# Mutating an antibody Fv against an aryl-sulfate sulfotransferase

The starting design is an antibody Fv set against an aryl-sulfate sulfotransferase from Alphaproteobacteria, possibly a single domain of it. Every structure and binding outcome here comes from computation, not experiment.

Target: MIAKHSLTIAGHATSVTIEREFWDEFKSIAESRGVSVNQLVAEIDSTRSGNLSSAIRVFVLREVKGRRAD

Starting design: VH: QVQLLESGGKLVKPGGSLRLSCAASGFNLSEYSAIWIRQAPGKGLEWISYINKKGNEKIYADSLMGRFTISRDNAKNSLYLQMNSLRTEDTAVYYCARRKVEPTPDGTSAKVKEHWGQGTLVTVSS VL: DIVMTQSPLSLPVTPGEPASISCRSSQSLRLLRRLDLLEWYLQKPGQSPQLLIYLASNRFSGVPDRFSGSGSGTDFTLKISRVEAEDAGVYYCMQRLRGPLTFGGGTKVEIK

Modelled complex:
């Protein structure tokens, strides 16, 4: 299920529309790494070459694959 | 008046089992992730395990090889560490700690809330 | 596991003088571009550890501004600009990039 998530980034309201499964995993990654979701979104946004939701999905995929190897 | 209080540490023989408790007061533990950390006498800090606020993600130090299990009961505002097949090298003071990370108001950084308990001593000896 | 190496192991300091503690990780602690997942802790004699610095350079609430963290990637430094008597204890770095979370071996700061 795709849902909209509203965040404040650099003083501006930002929204991310993404599948619940990816968003739940993204929040879990932020929690275990000890960073805020907003901070992690801001970092991905500043480094991306595509749209934000796609960049977040790729990040989640890479983290999950790396976590399995660990 | 945030407080975490560990209990259950005592003398046990090698091969035995022990369950540690960490009781939270002054805050709602369900909002926090948590860890257990231990410190052998005269030694440094060693992380043992992590549990997320929902309790559905648990991570353990490799050296424990499945002998310890972290759990939480948010209704009782408590964390637990079940320790099995205890060895003399498990002798340590065991600390619990809670942590939450919130965004700063502008969303560019993070504010951490963290608190540690006072520790409980586990002695594993024949 | 990511190995955290601290130096020096022991650091006697005269009150009012600066102190510097080094921490090196076996792998980069960088998440994405700017997030270095390195923390500093102080354990005062007879007390539980307390967080000083998170994300390499952010001071935890209530930590005096004489404490500062710097560095990135694999090399990190904690500085105390003017050491006070209450700063005595063992300082630990810790990485939060990957489980298992790992601490450095500690640096004992003694006031002389």
């Amino acid at each position: 299920m795709i849902a909209k998530h509203s965040l404040t980034i650099a003083g501006h309201a930002t929204s991310v529309t993404i599948e619940r499964e990816f968003w739940d995993e993204f929040k879990s990654i932020a929690e275990s790494r000890g960073v805020s979701v907003n901070q992690l979104v801001a970092e991905i946004d500043s480094t991306r070459s595509g749209n934000l939701s796609s960049a977040i999905r790729v990040f989640v995929l890479r983290e999950v694959k790396g976590r399995r190897a660990d | 008046q945030v407080q975490l209080l560990e209990s259950g540490g005592k003398l046990v023989k090698p091969g035995g089992s022990l369950r540690l408790s960490c009781a939270a007061s002054g805050f709602n533990l369900s909002e926090y992730s948590a860890i257990w950390i231990r410190q052998a006498p005269g030694k440094g800090l060693e992380w043992i395990s992590y549990i997320n606020k929902k309790g559905n993600e648990k991570i353990y130090a490799d050296s424990l090889m499945g002998r310890f299990t972290i759990s939480r009961d948010n209704a009782k505002n408590s964390l637990y560490l079940q320790m099995n097949s205890l060895r003399t090298e498990d002798t340590a003071v065991y600390y619990c700690a809670r942590r939450k990370v919130e965004p700063t108001p502008d969303g560019t950084s993070a504010k951490v809330k963290e608190h540690w308990g006072q520790g409980t001593l586990v002695t594993v000896s024949s | 596991d990511i190995v955290m190496t601290q130096s020096p192991l022991s650091l006697p300091v005269t009150p009012g003088e600066p102190a510097s503690i080094s921490c090196r990780s076996s792998q980069s602690l960088r998440l994405l571009r700017r997030l270095d997942l390195l923390e500093w802790y102080l354990q005062k004699p007879g007390q539980s550890p307390q967080l000083l610095i998170y994300l390499a350079s952010n001071r935890f609430s209530g930590v005096p501004d004489r404490f500062s963290g710097s560095g990135s990637g694999t090399d990190f430094t904690l500085k105390i600009s003017r050491v006070e008597a209450e700063d005595a204890g063992v300082y630990y770095c810790m990485q939060r990039l990957r489980g298992p979370l790992t601490f450095g071996g500690g640096t004992k700061v003694e006031i002389k």

Numbering runs sequentially along each chain. Antibody residues are marked HC (heavy chain) or LC (light chain); unmarked residues are the target's.

CDR-L1 lies along the target helix bearing Leu40, Glu43 and Thr47. CDR-H1 and CDR-H2 meet another helix around Glu31, while CDR-H3 covers the Gly34 to Ser36 loop and reaches Ala10 and Gly11. Each design is made from the reference, the best so far, and its mutations carry forward only if it becomes the new reference.

## LC Leu32 to Trp and LC Leu55 to Ile

LC Leu32 in CDR-L1 packs against Glu43, Ile44 and Phe59, while LC Leu55 in CDR-L2 grazes Val35 and Gln39. The variant shows essentially unchanged predicted binding.

The tryptophan keeps the packing, reaches Arg62, and hydrogen-bonds to Thr47 and the Glu43 backbone. The isoleucine settles against Val35. There seems to be room for bulk, but the added contacts bring no net benefit.

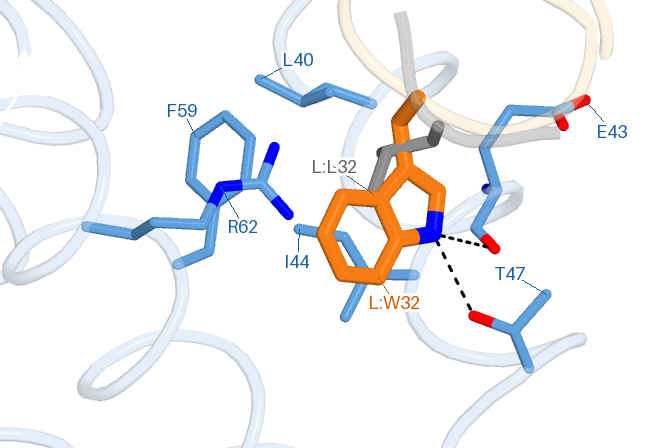
LC Leu32 to Trp, with the old side chain gray, the new one orange, and target residues including Glu43, Ile44 and Phe59 blue. Dashes in these pictures mark polar contacts in a single prediction; a bond that most other predictions lack is treated as absent in the text.

## LC Leu35 to Lys

LC Leu35 in CDR-L1 rests on Glu43. After the mutation, the binder is expected to show a large loss in affinity relative to the reference.

No reliable pose emerges. Lysine beside glutamate looks attractive, but this position may be too enclosed to accommodate a charge.

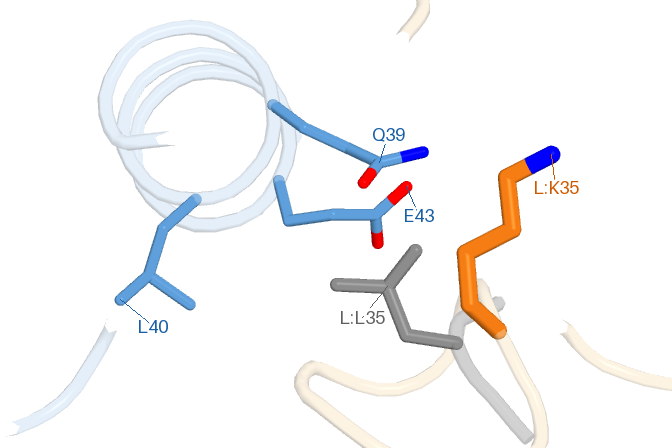
LC Leu35 to Lys, overlaid on the earlier pose beside Gln39, Leu40 and Glu43.

## LC Leu37 to Tyr and LC Leu97 to Tyr

Both leucines meet Arg33: LC Leu37 in CDR-L1 by packing, LC Leu97 in CDR-L3 through a backbone hydrogen bond. The computed binding call is a large loss.

The complex cannot be placed with confidence. The rings may crowd Arg33, though either mutation could be responsible.

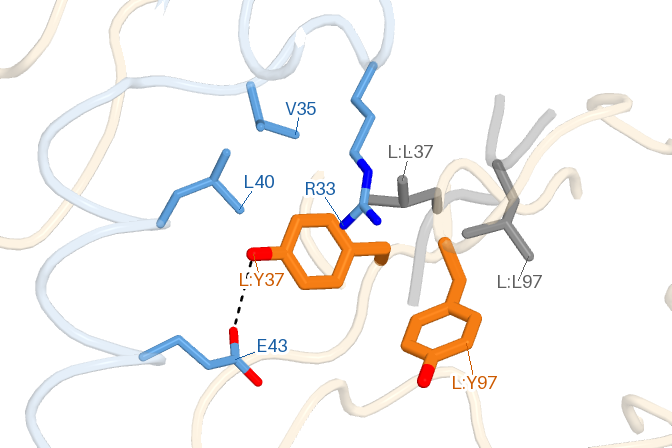
LC Leu37 to Tyr and LC Leu97 to Tyr, with Arg33, Val35, Leu40 and Glu43.

## HC Glu102 to Tyr

HC Glu102 in CDR-H3 only brushes Ser36. The variant is predicted to bind about as strongly as the reference.

Tyrosine makes the same faint contact, suggesting that this side chain contributes little.

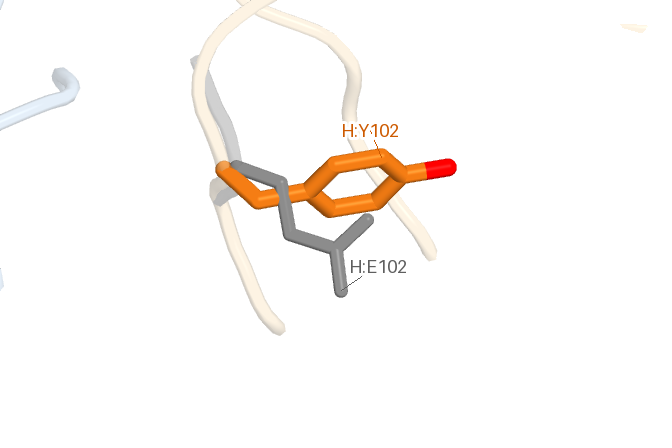
HC Glu102 to Tyr, with no target residue near enough to draw.

## HC Asn52 to Ile and HC Pro105 to Asp

HC Asn52 in CDR-H2 lightly touches Glu31, and HC Pro105 in CDR-H3 skims Thr8. Following these mutations, modelled binding is about the same.

The isoleucine packs on Glu31, while the aspartate stays peripheral. HC Lys53 loses its packing on Glu31, HC Glu57 its bond to Ser28, and LC Arg34 its packing on Glu43, so gains and losses may cancel.

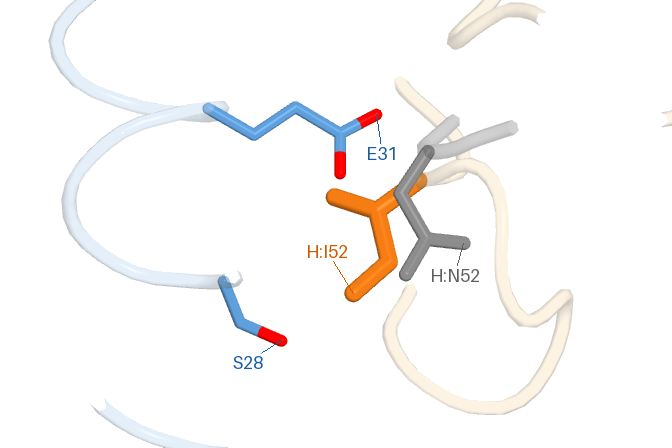
HC Asn52 to Ile, near Ser28 and Glu31.

## HC Pro103 to Ile and LC Arg33 to Met

HC Pro103 in CDR-H3 lies against Ser36 and Asn38. LC Arg33 in CDR-L1 hydrogen-bonds to Ser46 and packs on Thr47. Relative to the reference, this pair is predicted to bind worse.

The isoleucine retains only Asn38. The methionine keeps Thr47 and gains a backbone bond to Glu43, but loses Ser46. CDR-H3 also gives up a backbone bond to Gly11. Greasy side chains may suit these polar spots poorly, although the two effects cannot be separated.

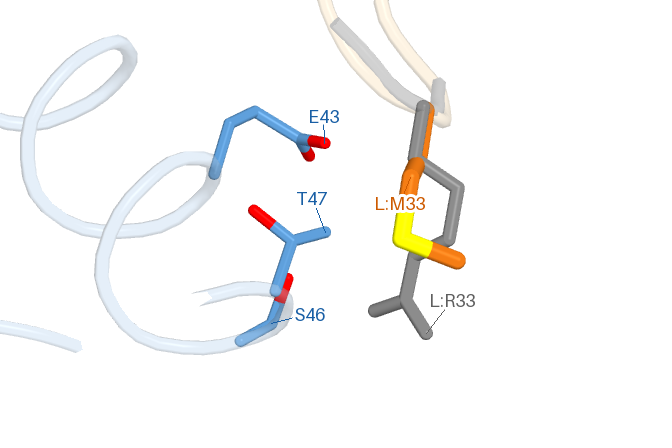
LC Arg33 to Met, beside Glu43, Ser46 and Thr47.

## LC Arg98 to His

LC Arg98 in CDR-L3 sits at the fringe of the target's Arg33. The histidine variant shows much the same predicted binding.

The contact stays marginal, which probably explains the indifference.

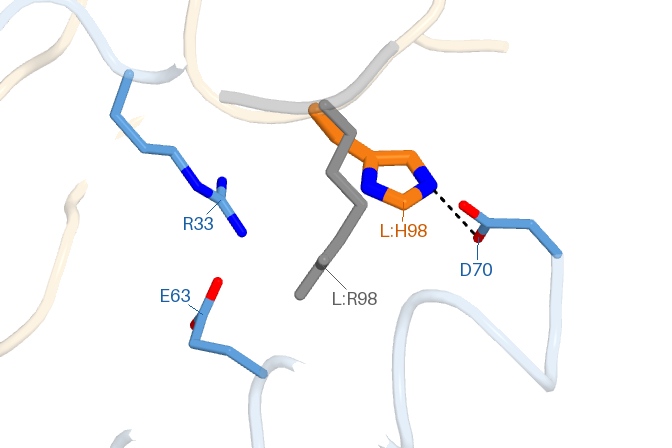
LC Arg98 to His, with Arg33, Glu63 and Asp70.

## LC Leu37 to Asn

LC Leu37 leans on Arg33. With asparagine here, the binder is expected to lose much of its affinity.

No dependable pose is found, and this time a single mutation is responsible. Together with the tyrosine design, this suggests a need for a nonpolar side chain of about leucine's size against the arginine's aliphatic stem.

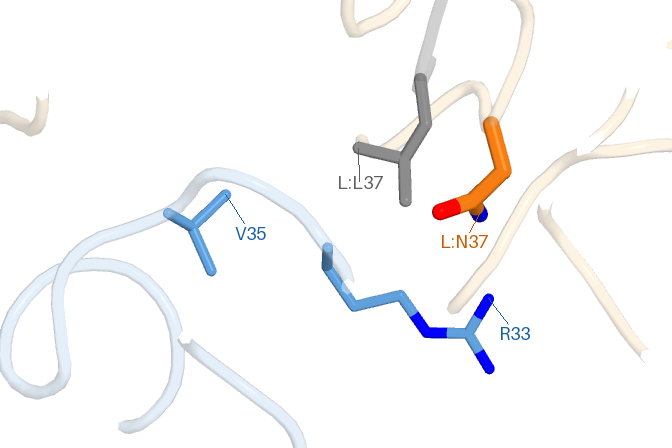
LC Leu37 to Asn, near Arg33 and Val35.

## HC Glu57 to Arg and HC Pro103 to Asp

HC Glu57 in CDR-H2 hydrogen-bonds to Ser28, and HC Pro103 contacts Ser36 and Asn38. The computed binding call is a gain, and this design becomes the reference.

The aspartate hydrogen-bonds to Ser36 and the Asn38 backbone. Carboxylates suit the exposed amides at the start of a helix, an opportunity that proline and isoleucine cannot use. The arginine packs against Arg67 despite their like charges, and CDR-L1 adds bonds to Glu43 and Ser46 while shedding some packing. Neither mutation can be credited alone.

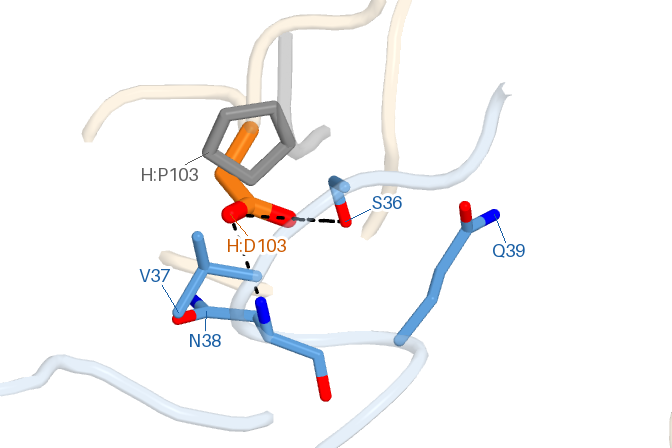
HC Pro103 to Asp, beside Ser36, Val37, Asn38 and Gln39.

## HC Tyr50 to Leu and HC Asp106 to Leu

HC Tyr50 in CDR-H2 packs on Ser32, while HC Asp106 in CDR-H3 now only grazes Thr8 and Gly11. The variant is predicted to bind less strongly.

HC Leu50 still meets Ser32 and HC Leu106 makes a backbone bond with Gly11, but LC Leu31 slips off Glu43. Losing tyrosine's broad ring and hydroxyl could matter, though the contacts do not settle the cause.

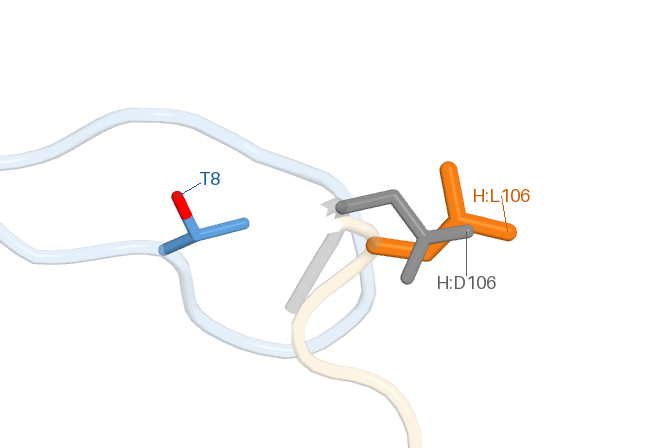
HC Asp106 to Leu, near Thr8.

## HC Arg57 to Tyr and LC Leu35 to Thr

HC Arg57 lies against Arg67, and LC Leu35 now holds Glu43 by both packing and a backbone bond. Following these mutations, modelled binding is reduced.

On paper the contacts improve: tyrosine removes the like-charge pairing, hydrogen-bonds to Arg67 and reaches Ser32, while threonine adds a bond to Glu43. A need for leucine's nonpolar bulk at LC 35 would fit both this and the lysine result, but the tyrosine may contribute.

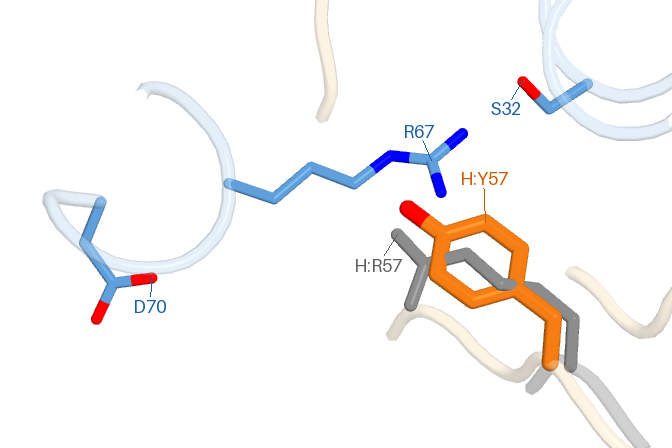
HC Arg57 to Tyr, with Ser32, Arg67 and Asp70.

## LC Arg96 to Asp

LC Arg96 in CDR-L3 makes only glancing contact with Arg33 and Gly34. Relative to the reference, aspartate is predicted to bind worse.

No salt bridge to Arg33 forms. CDR-L1 gains packing on Arg33 and Gln39, but LC Leu31 leaves Glu43 and HC Arg99 loses its bond to the Gly34 backbone. The cost may therefore be indirect, through shifted neighboring loops.

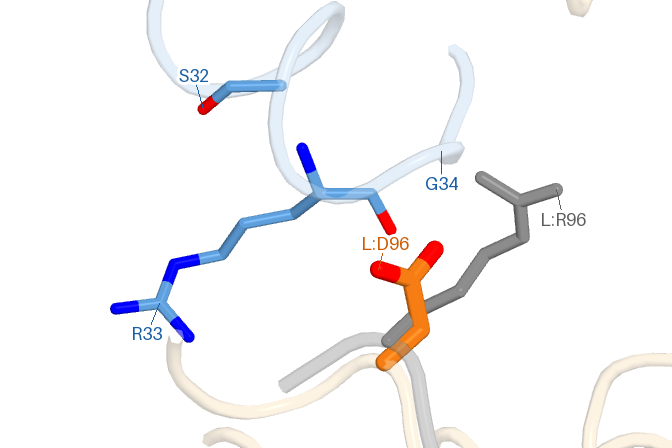
LC Arg96 to Asp, near Ser32, Arg33 and Gly34.

## LC Pro100 to Arg

LC Pro100 in CDR-L3 just reaches Arg68. The arginine variant shows better predicted binding and becomes the reference.

The new side chain sits near Arg68, a like charge, which does not explain the gain. LC Leu31 picks up packing on Arg33, so replacing proline may let the loops settle differently.

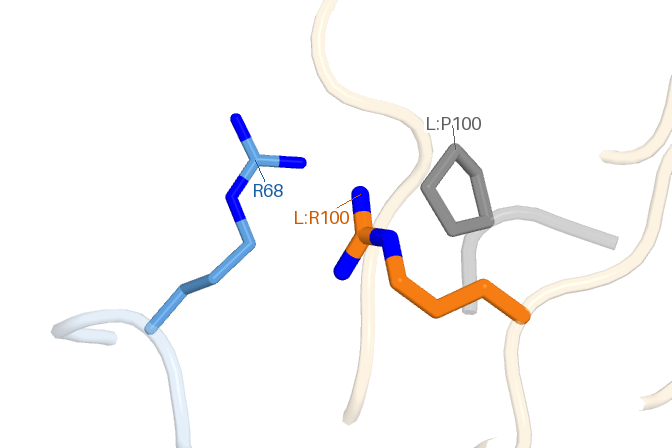
LC Pro100 to Arg, beside Arg68.

## HC Ser109 to Thr and LC Leu97 to Ser

HC Ser109 in CDR-H3 has no lasting target contact, and LC Leu97 now only skims Arg33. After both mutations, expected affinity is on a par with the reference.

Neither replacement engages further, and LC Leu31 loses its Arg33 packing without evident cost. Both positions appear peripheral.

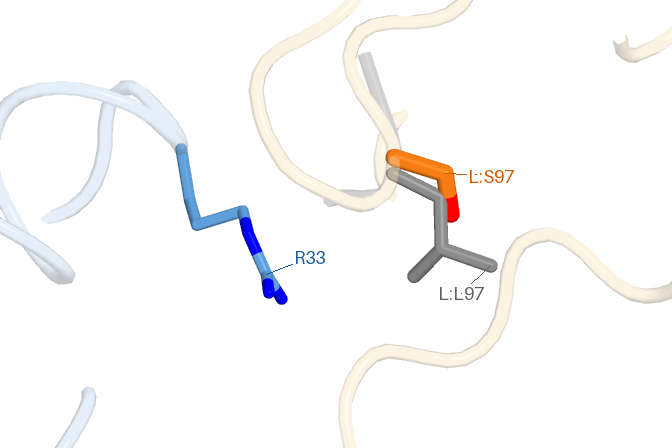
LC Leu97 to Ser, near Arg33.

## HC Glu114 to Asp and LC Arg98 to Glu

HC Glu114 in CDR-H3 makes no consistent contact, while LC Arg98 brushes Arg33. The computed binding call is no appreciable change.

Neither acid finds a target partner. CDR-L1 sheds some contacts with Glu43 and Ser46, apparently tolerably.

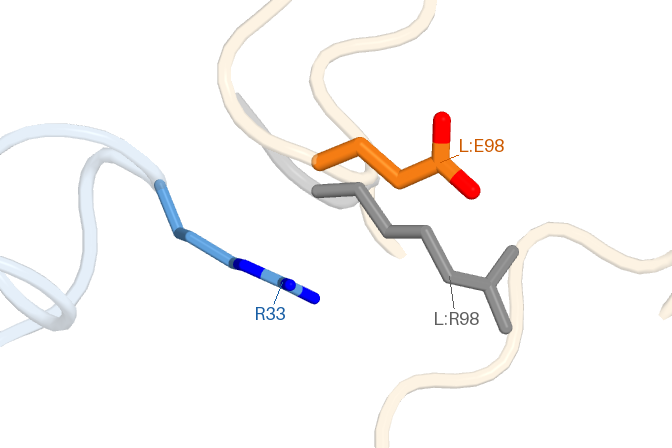
LC Arg98 to Glu from the paired design, near Arg33.

## LC Arg98 to Glu

Here LC Arg98, at the edge of Arg33, changes alone. The variant is predicted to bind about as strongly as the reference.

Glutamate remains barely in contact. Arginine, histidine and glutamate all fare alike, so charge seems unimportant here.

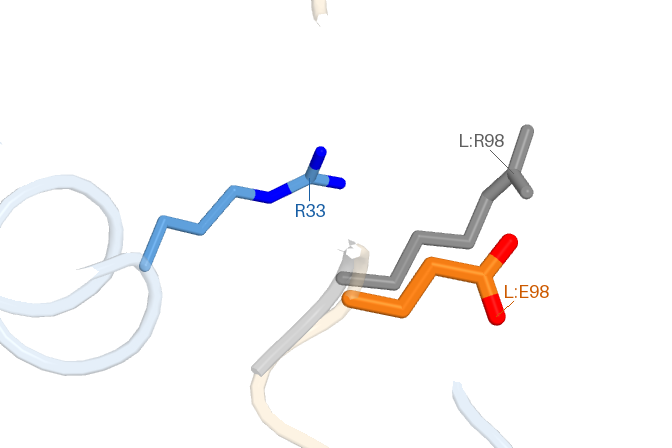
LC Arg98 to Glu alone, near Arg33.

## What this target wants from a binder

The best design carries HC Glu57 to Arg, HC Pro103 to Asp and LC Pro100 to Arg. Its predicted binding is far better than the starting design's, with moderate confidence in the modelled interface.

Final design: VH: QVQLLESGGKLVKPGGSLRLSCAASGFNLSEYSAIWIRQAPGKGLEWISYINKKGNRKIYADSLMGRFTISRDNAKNSLYLQMNSLRTEDTAVYYCARRKVEDTPDGTSAKVKEHWGQGTLVTVSS VL: DIVMTQSPLSLPVTPGEPASISCRSSQSLRLLRRLDLLEWYLQKPGQSPQLLIYLASNRFSGVPDRFSGSGSGTDFTLKISRVEAEDAGVYYCMQRLRGRLTFGGGTKVEIK

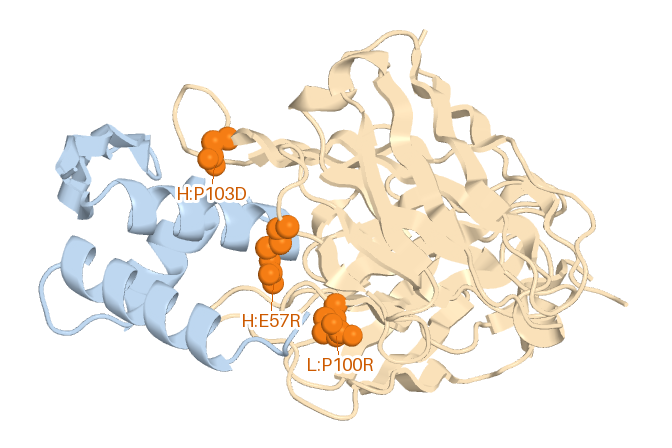
The final complex, with the target pale blue, the binder pale orange and the mutated side chains as orange spheres.

The predictions favor a nonpolar CDR-L1 face against Arg33, Leu40, Glu43, Ile44 and Phe59. Leucine is preferred at LC 35 and LC 37, while LC 32 appears to tolerate a larger ring. Alongside, LC Arg34 forms a salt bridge with Glu43, and LC Arg33 bonds to the Ser46 backbone.

On the heavy chain, they favor keeping HC Tyr50 on Ser32 and HC Val101 over the Gly34 loop, with a hydrogen-bond acceptor at HC 103 for Ser36 and Asn38, tested together with HC Arg57. HC Arg57 and LC Arg100 are favored despite facing Arg67 and Arg68; salt bridges from framework HC Asp62 and LC Asp1 to Arg68 may ease that crowding of charge.

The predictions argue against lysine at LC 35, asparagine at LC 37 and aspartate at LC 96, and show little to gain at fringe positions such as HC 102 and LC 98. Opposite charges and extra contacts do not by themselves improve predicted binding to this target.